The binder covers a surface of a secreted protein from Sphingomonadales where tyrosine-rich strands meet neighboring loops, offering aromatic and aliphatic side chains interspersed with charged ones. It is an 83-residue minibinder that lays two helices across this site. All structures and binding outcomes here are computed from modelled complexes, not measured.

Target sequence: MRVWILALAAIASSVPAAAQTISMPIGKGLWTNDNQKCATVRYGYVFDGTRWGSLYYYGPTGNLGPAAELRPITQTRTVEGGFTQMQFGDYDGAGYFRVKSQGADRALYRVGSPFREEIQVSDEPLIRCDFKTLSPKMQAAIRRHAPGLAVR

Starting binder sequence: SELEEEVEEAAAMLYKDLVEAAKGMTPSQQRIEIAGRLGFFGRHAMRTAKERGADEEKIRELVERLIREMNEALDKAYEEINR

Folding the sequences together gives this model.
């Protein structure tokens, strides 16, 4: 009696990483401190629907070029104070990044670190800038780094 | 080199921007902002050096020196702002 050993094709189902539902309380755009003017701003936080991070240009000509560090948001969760905490898949630091809506074009941005209890959570008041109200230099930076925001 | 000059100009502009931004911040916000923006500047300069095939060790040494100098200058400027 011969036993047939069937080679089971191990279907390596690449189970996609469970699609993390992100739920951001703010709209897409360039978000900057509310003490800035959208027509002249050179620094802000971009939310493009799936990524969050900084966008900056360093001079009137952008001599070093526009700089951007937009990180994919892999999770969101509601935390104390009604803030939404963002998790980034490629970030392993102890810091946290939180945002809370204050209306359609206003938000609070809270950054801190749980390992430095003496560092108080600081709320940066933000406004959203429409693409068309931004300077030509900032528009070019958005076209380069977050082109989905330039559709309007 | 041309990139070294661009990095120095960017650092000077960043310093001015950080001094202006601090006027509406608490000392805790100032510390977070300095760390964040200086780190961002350094990473961007190094990415640019790599993209242009520049001497990365020279640019790293420049960036490290500029960050140290900016930290020292910002500490003094923020003491004056926070009085």
């Amino acid at each position: 009696m011969r036993v047939w050993i069937l080679a089971l094709a191990a279907i390596a189902s690449s189970v996609p990483a469970a699609a993390q539902t992100i739920s951001m309380p703010i709209g897409k755009g360039l978000w900057t401190n509310d003490n800035q003017k959208c027509a002249t701003v050179r620094y802000g936080y971009v939310f493009d629907g799936t990524r969050w991070g900084s966008l900056y240009y360093y001079g009137p000509t952008g001599n070093l070029g526009p700089a951007a560090e937009l990180r994919p948001i892999t999770q969101t969760r509601t935390v104390e104070g009604g803030f939404t905490q963002m998790q980034f898949g490629d970030y392993d630091g102890a810091g946290y990044f939180r945002v809370k809506s204050q209306g359609a074009d206003r938000a609070l941005y809270r950054v801190g670190s749980p390992f430095r209890e003496e560092i108080q959570v600081s709320d940066e008041p933000l406004i959203r800038c429409d693409f068309k109200t931004l300077s030509p230099k900032m528009q070019a930076a958005i076209r380069r780094h977050a082109p989905g925001l330039a559709v309007r | 080199s041309e990139l070294e000059e661009e990095v120095e100009e960017a650092a000077a502009m960043l310093y001015k921007d950080l001094v202006e931004a601090a006027k509406g911040m608490t000392p805790s916000q100032q510390r977070i902002e300095i760390a964040g923006r200086l780190g961002f500047f350094g990473r961007h300069a190094m990415r640019t050096a790599k993209e242009r095939g520049a001497d990365e060790e020279k640019i790293r040494e420049l960036v490290e020196r500029l960050i140290r100098e900016m930290n020292e200058a910002l500490d003094k400027a923020y003491e004056e702002i926070n009085r």

Initially, helix 1 meets target R42, Y56 and the loop from Y58 to L64, while helix 2 crosses the strands bearing target S54 and E69. Each round makes substitutions in the parent sequence, the best binder so far, and is judged against it.

In round 1, F40W and T48K are predicted to weaken binding sharply. In the parent's helix 2, F40 rests on target S54, Y56 and A67 to E69, and T48 touches target L64. The variant cannot be placed reliably. Tryptophan may be too bulky, or lysine poorly suited to a leucine neighbor.

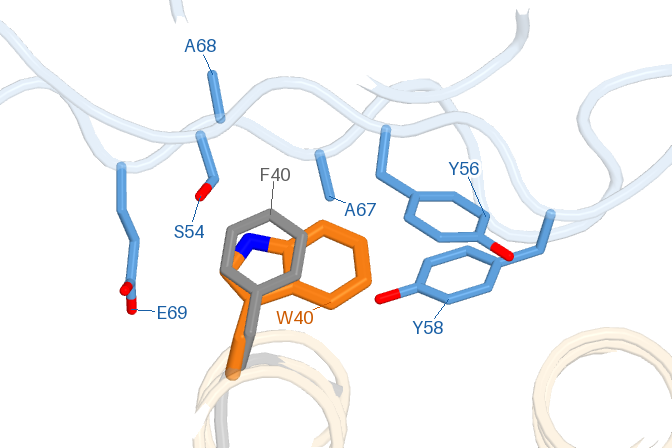
F40W overlaid on the parent pose near target S54, Y56 and E69, with the old side chain gray, the new one orange and target residues blue. The close-ups each come from a single predicted structure, whose polar contacts are dashed; only those that persist from model to model count as bonds in the text.

Round 2 pairs M13I with R37L and underperforms badly in silico. Binder M13, in helix 1, originally lies against target Y58 and G59, and R37, in helix 2, against target Y56. No dependable complex forms, possibly because the branched replacements lack the reach of the original side chains.

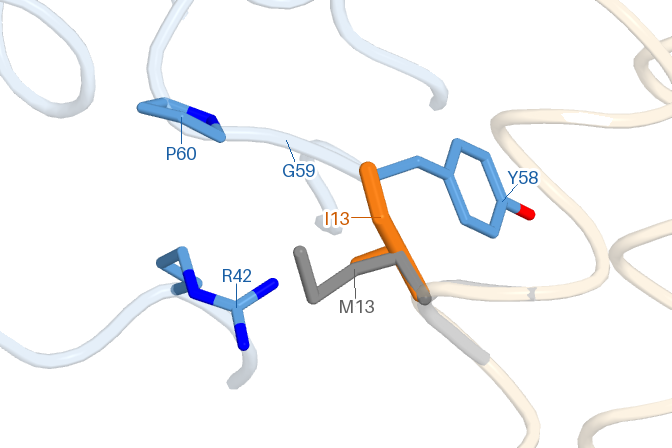
M13I on the parent pose, beside target R42, Y58 and G59.

With E6T, A10Y and F41M in round 3, the modelled interaction gets much weaker. The parent uses these positions to cover target Y58, N63 and L64, whereas the variant's placement is uncertain. Tyrosine could crowd the space that alanine occupies, although its effect is not isolated.

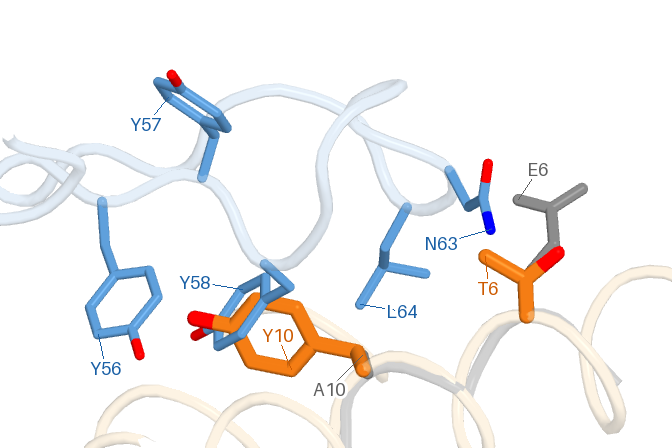
A10Y and E6T on the parent pose, near target Y58, N63 and L64.

E6Y and D17S, in round 4, are predicted to impair binding severely. In the parent, E6 touches the target loop, while D17 forms a salt bridge with target R42 and a hydrogen bond to Y56. The variant has no convincing pose; short, neutral serine probably cannot supply that anchoring.

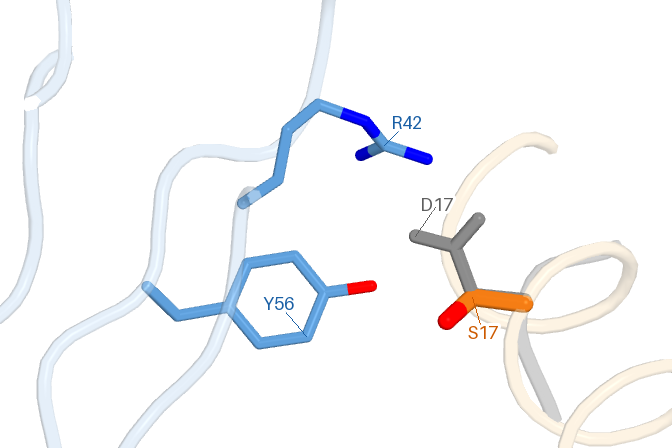
D17S on the parent pose, facing target R42 and Y56.

Round 5 introduces Q29R and R37P, which are predicted to diminish binding. Binder residue 29 trades contact with target S122 for a hydrogen bond to N33 and packing on P125. However, P37 loses the contact with target Y56, and binder E9 no longer bonds to target N63. Proline, lacking a backbone hydrogen-bond donor, may also disturb helix 2.

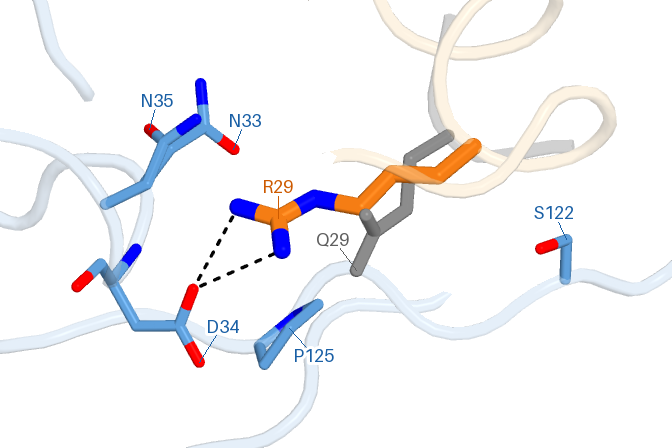
Q29R near target N33, S122 and P125, with the parent overlaid on the new pose.

In round 6, S28D and F40M are predicted to improve binding. Binder residue 28 only grazes the target before and after. M40 keeps the phenylalanine's partners and adds target L55, suggesting that a flexible chain follows these strands better than a rigid ring. Both substitutions enter the parent sequence, their contributions unresolved.

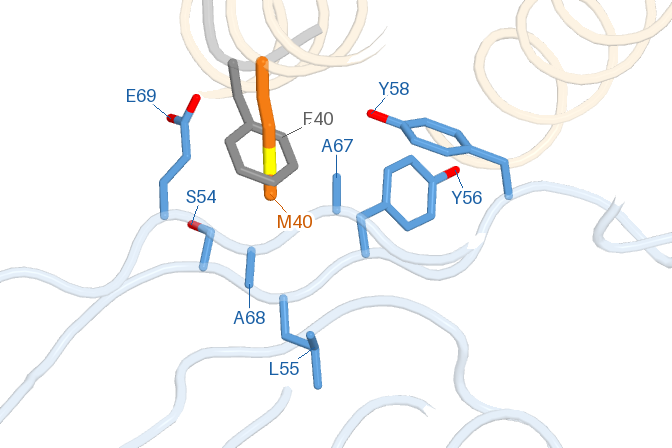
F40M against target S54, L55, Y56 and A67 to E69.

The round 7 variant, R37V with T48R, underperforms heavily in silico. In this parent, R37 leans on target Y43 and T48 on target L64; the variant yields no trustworthy arrangement. Shortening residue 37 or placing a long cation at 48 could be responsible, echoing earlier rounds.

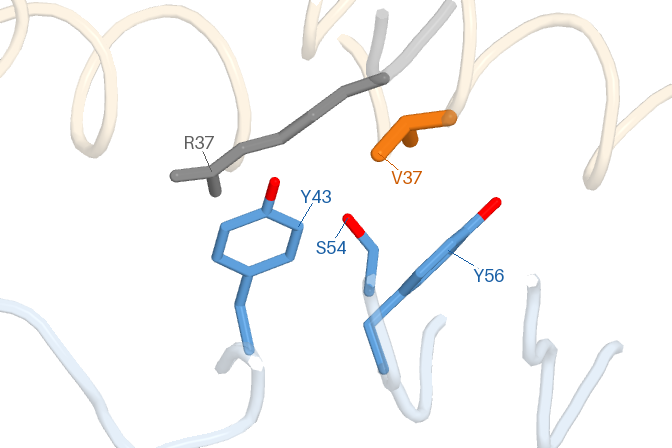
R37V beside target Y43, S54 and Y56.

Round 8 combines D17Q and G24L, and the modelled interaction gets far weaker. Binder G24 only brushes target N35, whereas D17 holds target R42 and Y56. The new contacts cannot be assigned, but glutamine can hydrogen-bond without forming a salt bridge, hinting that the charge matters.

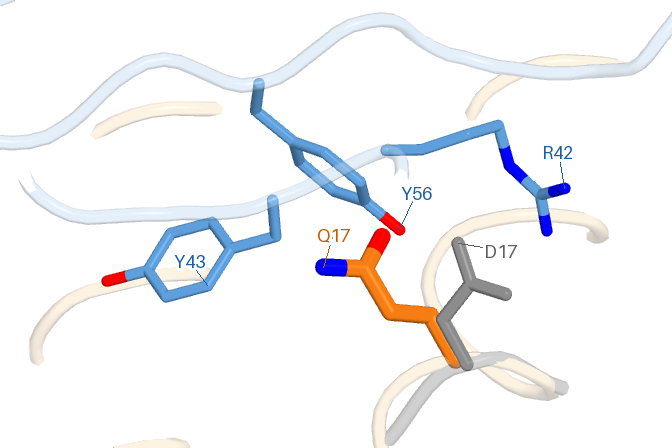
D17Q on the parent pose, near target R42, Y43 and Y56.

M13Q and Q29L, in round 9, are predicted to strengthen binding. Binder Q13 lies against target R42 and G59, as methionine does in the parent, and residue 29 shifts from target S122 to E124. An amide may suit the arginine's polar surroundings, though the contacts do not clearly explain the gain. Both substitutions are retained.

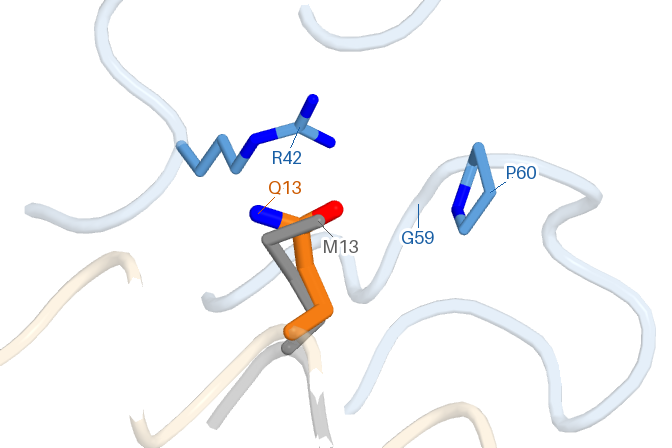
M13Q beside target R42, G59 and P60.

In round 10, M40R and R52Y are predicted to diminish binding greatly. The parent's M40 sits across the target strands, and its R52 hydrogen-bonds to the backbone of target N63. No reliable pose remains, plausibly because a charge enters a packed site or the backbone bond disappears.

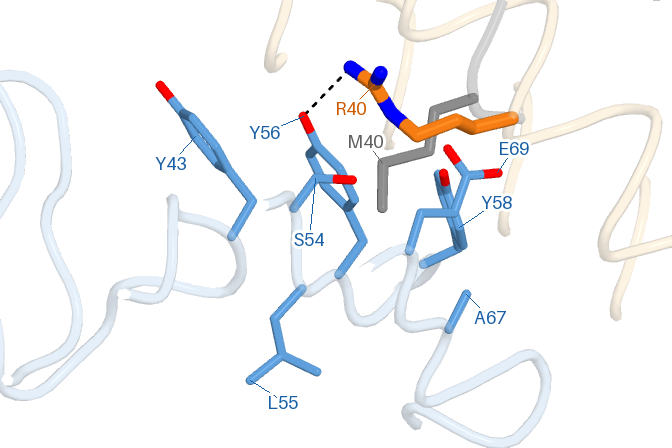
M40R among target S54, L55, Y56, A67 and E69.

Round 11 makes Q13M and L29R and underperforms in silico. Binder residue 13 keeps its neighbors. R29 still touches target E124, adding a salt bridge to it and a hydrogen bond to target Y45, but the backbone of binder A21 loses its bond to target N35. New polar contacts thus need not bring a net gain.

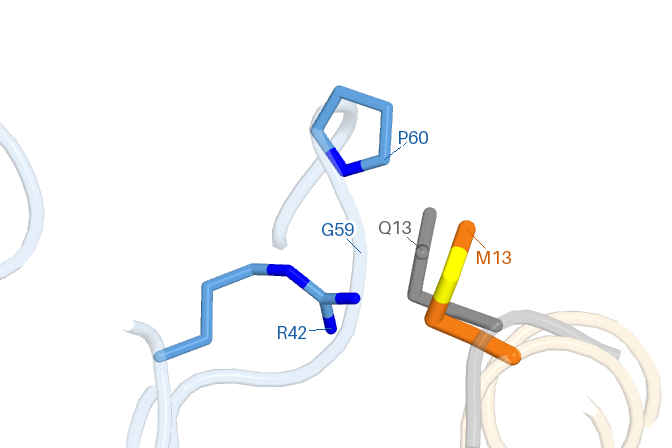
Q13M next to target R42, G59 and P60.

With Q13E and K23L in round 12, the modelled interaction gets weaker. Binder E13 forms a salt bridge with target R42 and moves from G59 to P60; residue 23 has no lasting contact in either form. Binder D28 gains packing on target V121, but binder A21 and H44 lose hydrogen bonds to target N35 and G65, which may outweigh the additions.

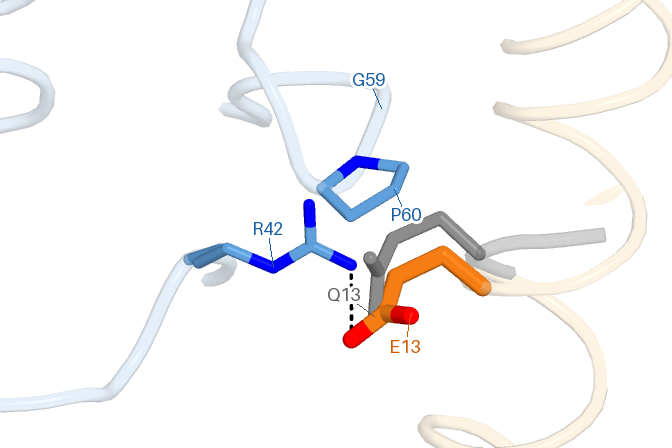
Q13E alongside target R42, G59 and P60.

L29Q, E33N and M40F, in round 13, are predicted to weaken binding. Binder Q29 leaves target E124 to bond with the D123 backbone. N33 gives up the glutamate's hydrogen bond to target Y45, and F40 no longer reaches target L55. That loss fits a preference for methionine without proving it.

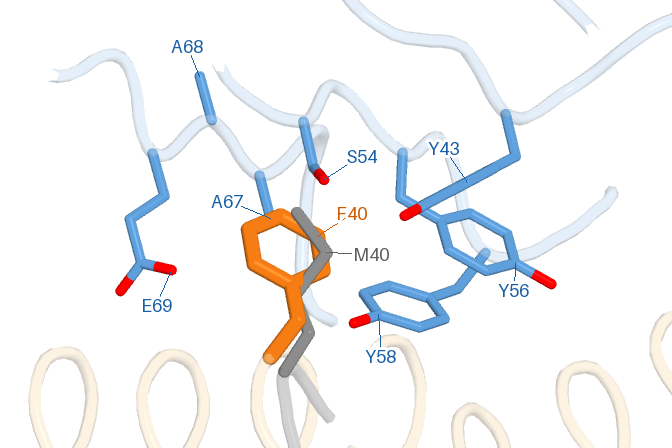
M40F against target S54, Y56 and A67 to E69.

Round 14 brings E33H and G36H to helix 2 and outperforms the parent in silico. Binder E33 bonds to target Y45 but sits near the like-charged target E124; H33 instead rests on target Y43. Where glycine has no steady contact, H36 hydrogen-bonds to target S54. Reduced repulsion and the added bond may offset binder H44 losing its bond to target G65. Both histidines are carried forward.

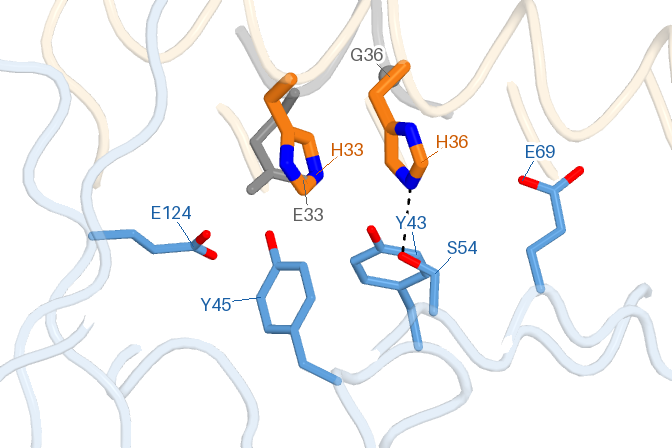
E33H and G36H near target Y43, Y45, S54 and E124.

In round 15, L14F, I32V and F41N are predicted to impair binding drastically. The original residues contact target Y56, V111 and Y58, respectively, and the variant finds no credible fit. Enlarging one hydrophobic side chain, trimming another and making the third polar probably disrupts packing, but the cause cannot be narrowed further.

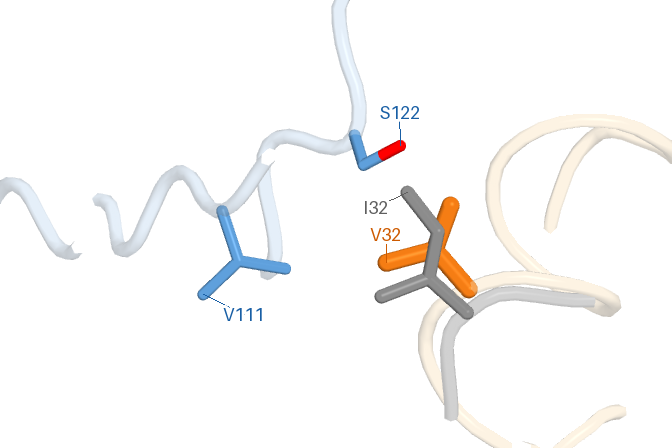
I32V on the parent pose, near target V111 and S122.

E6D, I32R and R37K, in round 16, are predicted to boost binding. Binder R32 preserves contact with target V111 and adds a salt bridge to E124, consistent with arginine offering both an aliphatic stem and a charged tip. D6 touches target L64 as well as N63, and K37 target Y56 as well as Y43. Elsewhere, binder D28 bonds to target S122, binder E9 meets target P60, and binder H33 exchanges target Y43 for a bond to Y45, while binder D17 loses its packing on target Y56. All three substitutions join the parent sequence.

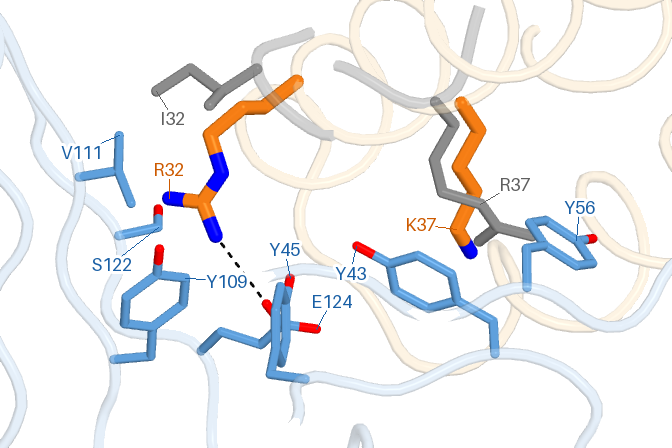
I32R and R37K with target Y43, Y56, V111 and E124.

Round 17 applies D6I and R47V, and the modelled interaction gets much weaker. The binder adopts a different pose: I6 loses target N63 and L64, and V47 touches target G89 in place of the arginine's salt bridge to target E69. The original charged residues may help set the binder's orientation.

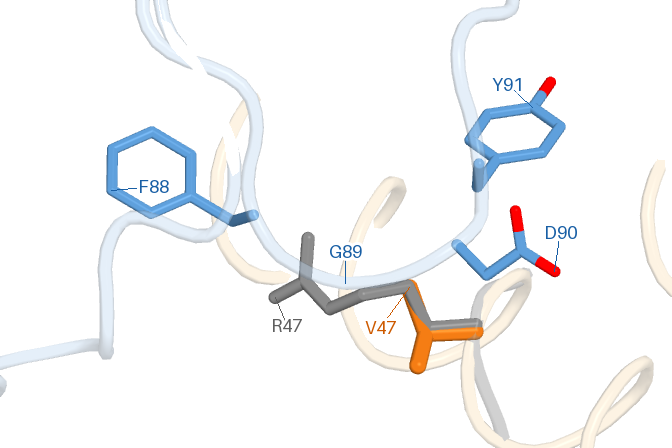
R47V near target F88, G89 and Y91, with the parent overlaid on the new pose.

The best design comes from round 16 and far outperforms the start in silico, with a confidently modelled interface. It carries E6D, M13Q, S28D, Q29L, I32R, E33H, G36H, R37K and F40M.

Final binder sequence: SELEEDVEEAAAQLYKDLVEAAKGMTPDLQRRHIAHKLGMFGRHAMRTAKERGADEEKIRELVERLIREMNEALDKAYEEINR

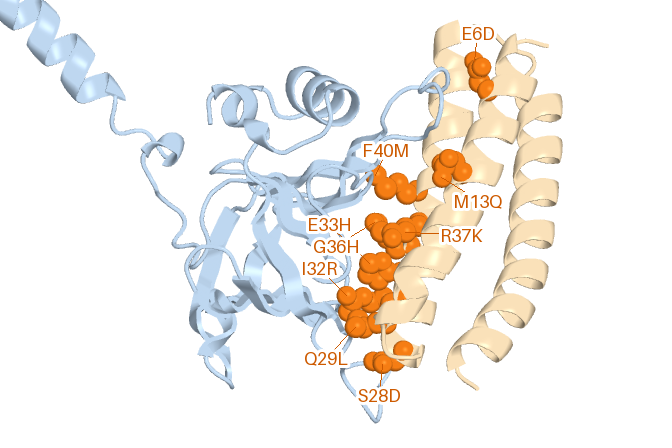
The final complex, with the target pale blue, the binder pale orange and side chains that differ from the start as orange spheres.

Because substitutions always came in groups, individual preferences remain inferences. The predictions favor a flexible hydrophobic residue at binder position 40, spanning target S54 to Y56 and A67 to E69. Around it, small A10, nonpolar L14 and F41, and H44 and T48 cover target Y56, Y58 and L64, while a long basic side chain at 37 lies along the target tyrosines. The favored charge pairs join binder D17 to target R42, binder R43 and R47 to target E69, and binder R32 to target E124. The models also favor binder histidines at 33 and 36 for hydrogen bonding, aspartates at 6 and 28, glutamine at 13 with leucine at 29, and arginine at 52 to reach the target loop's backbone. They disfavor tryptophan or arginine at 40, bulk at 10, cations at 48, branched residues or proline at 37, and loss of charge at 6, 17 or 47.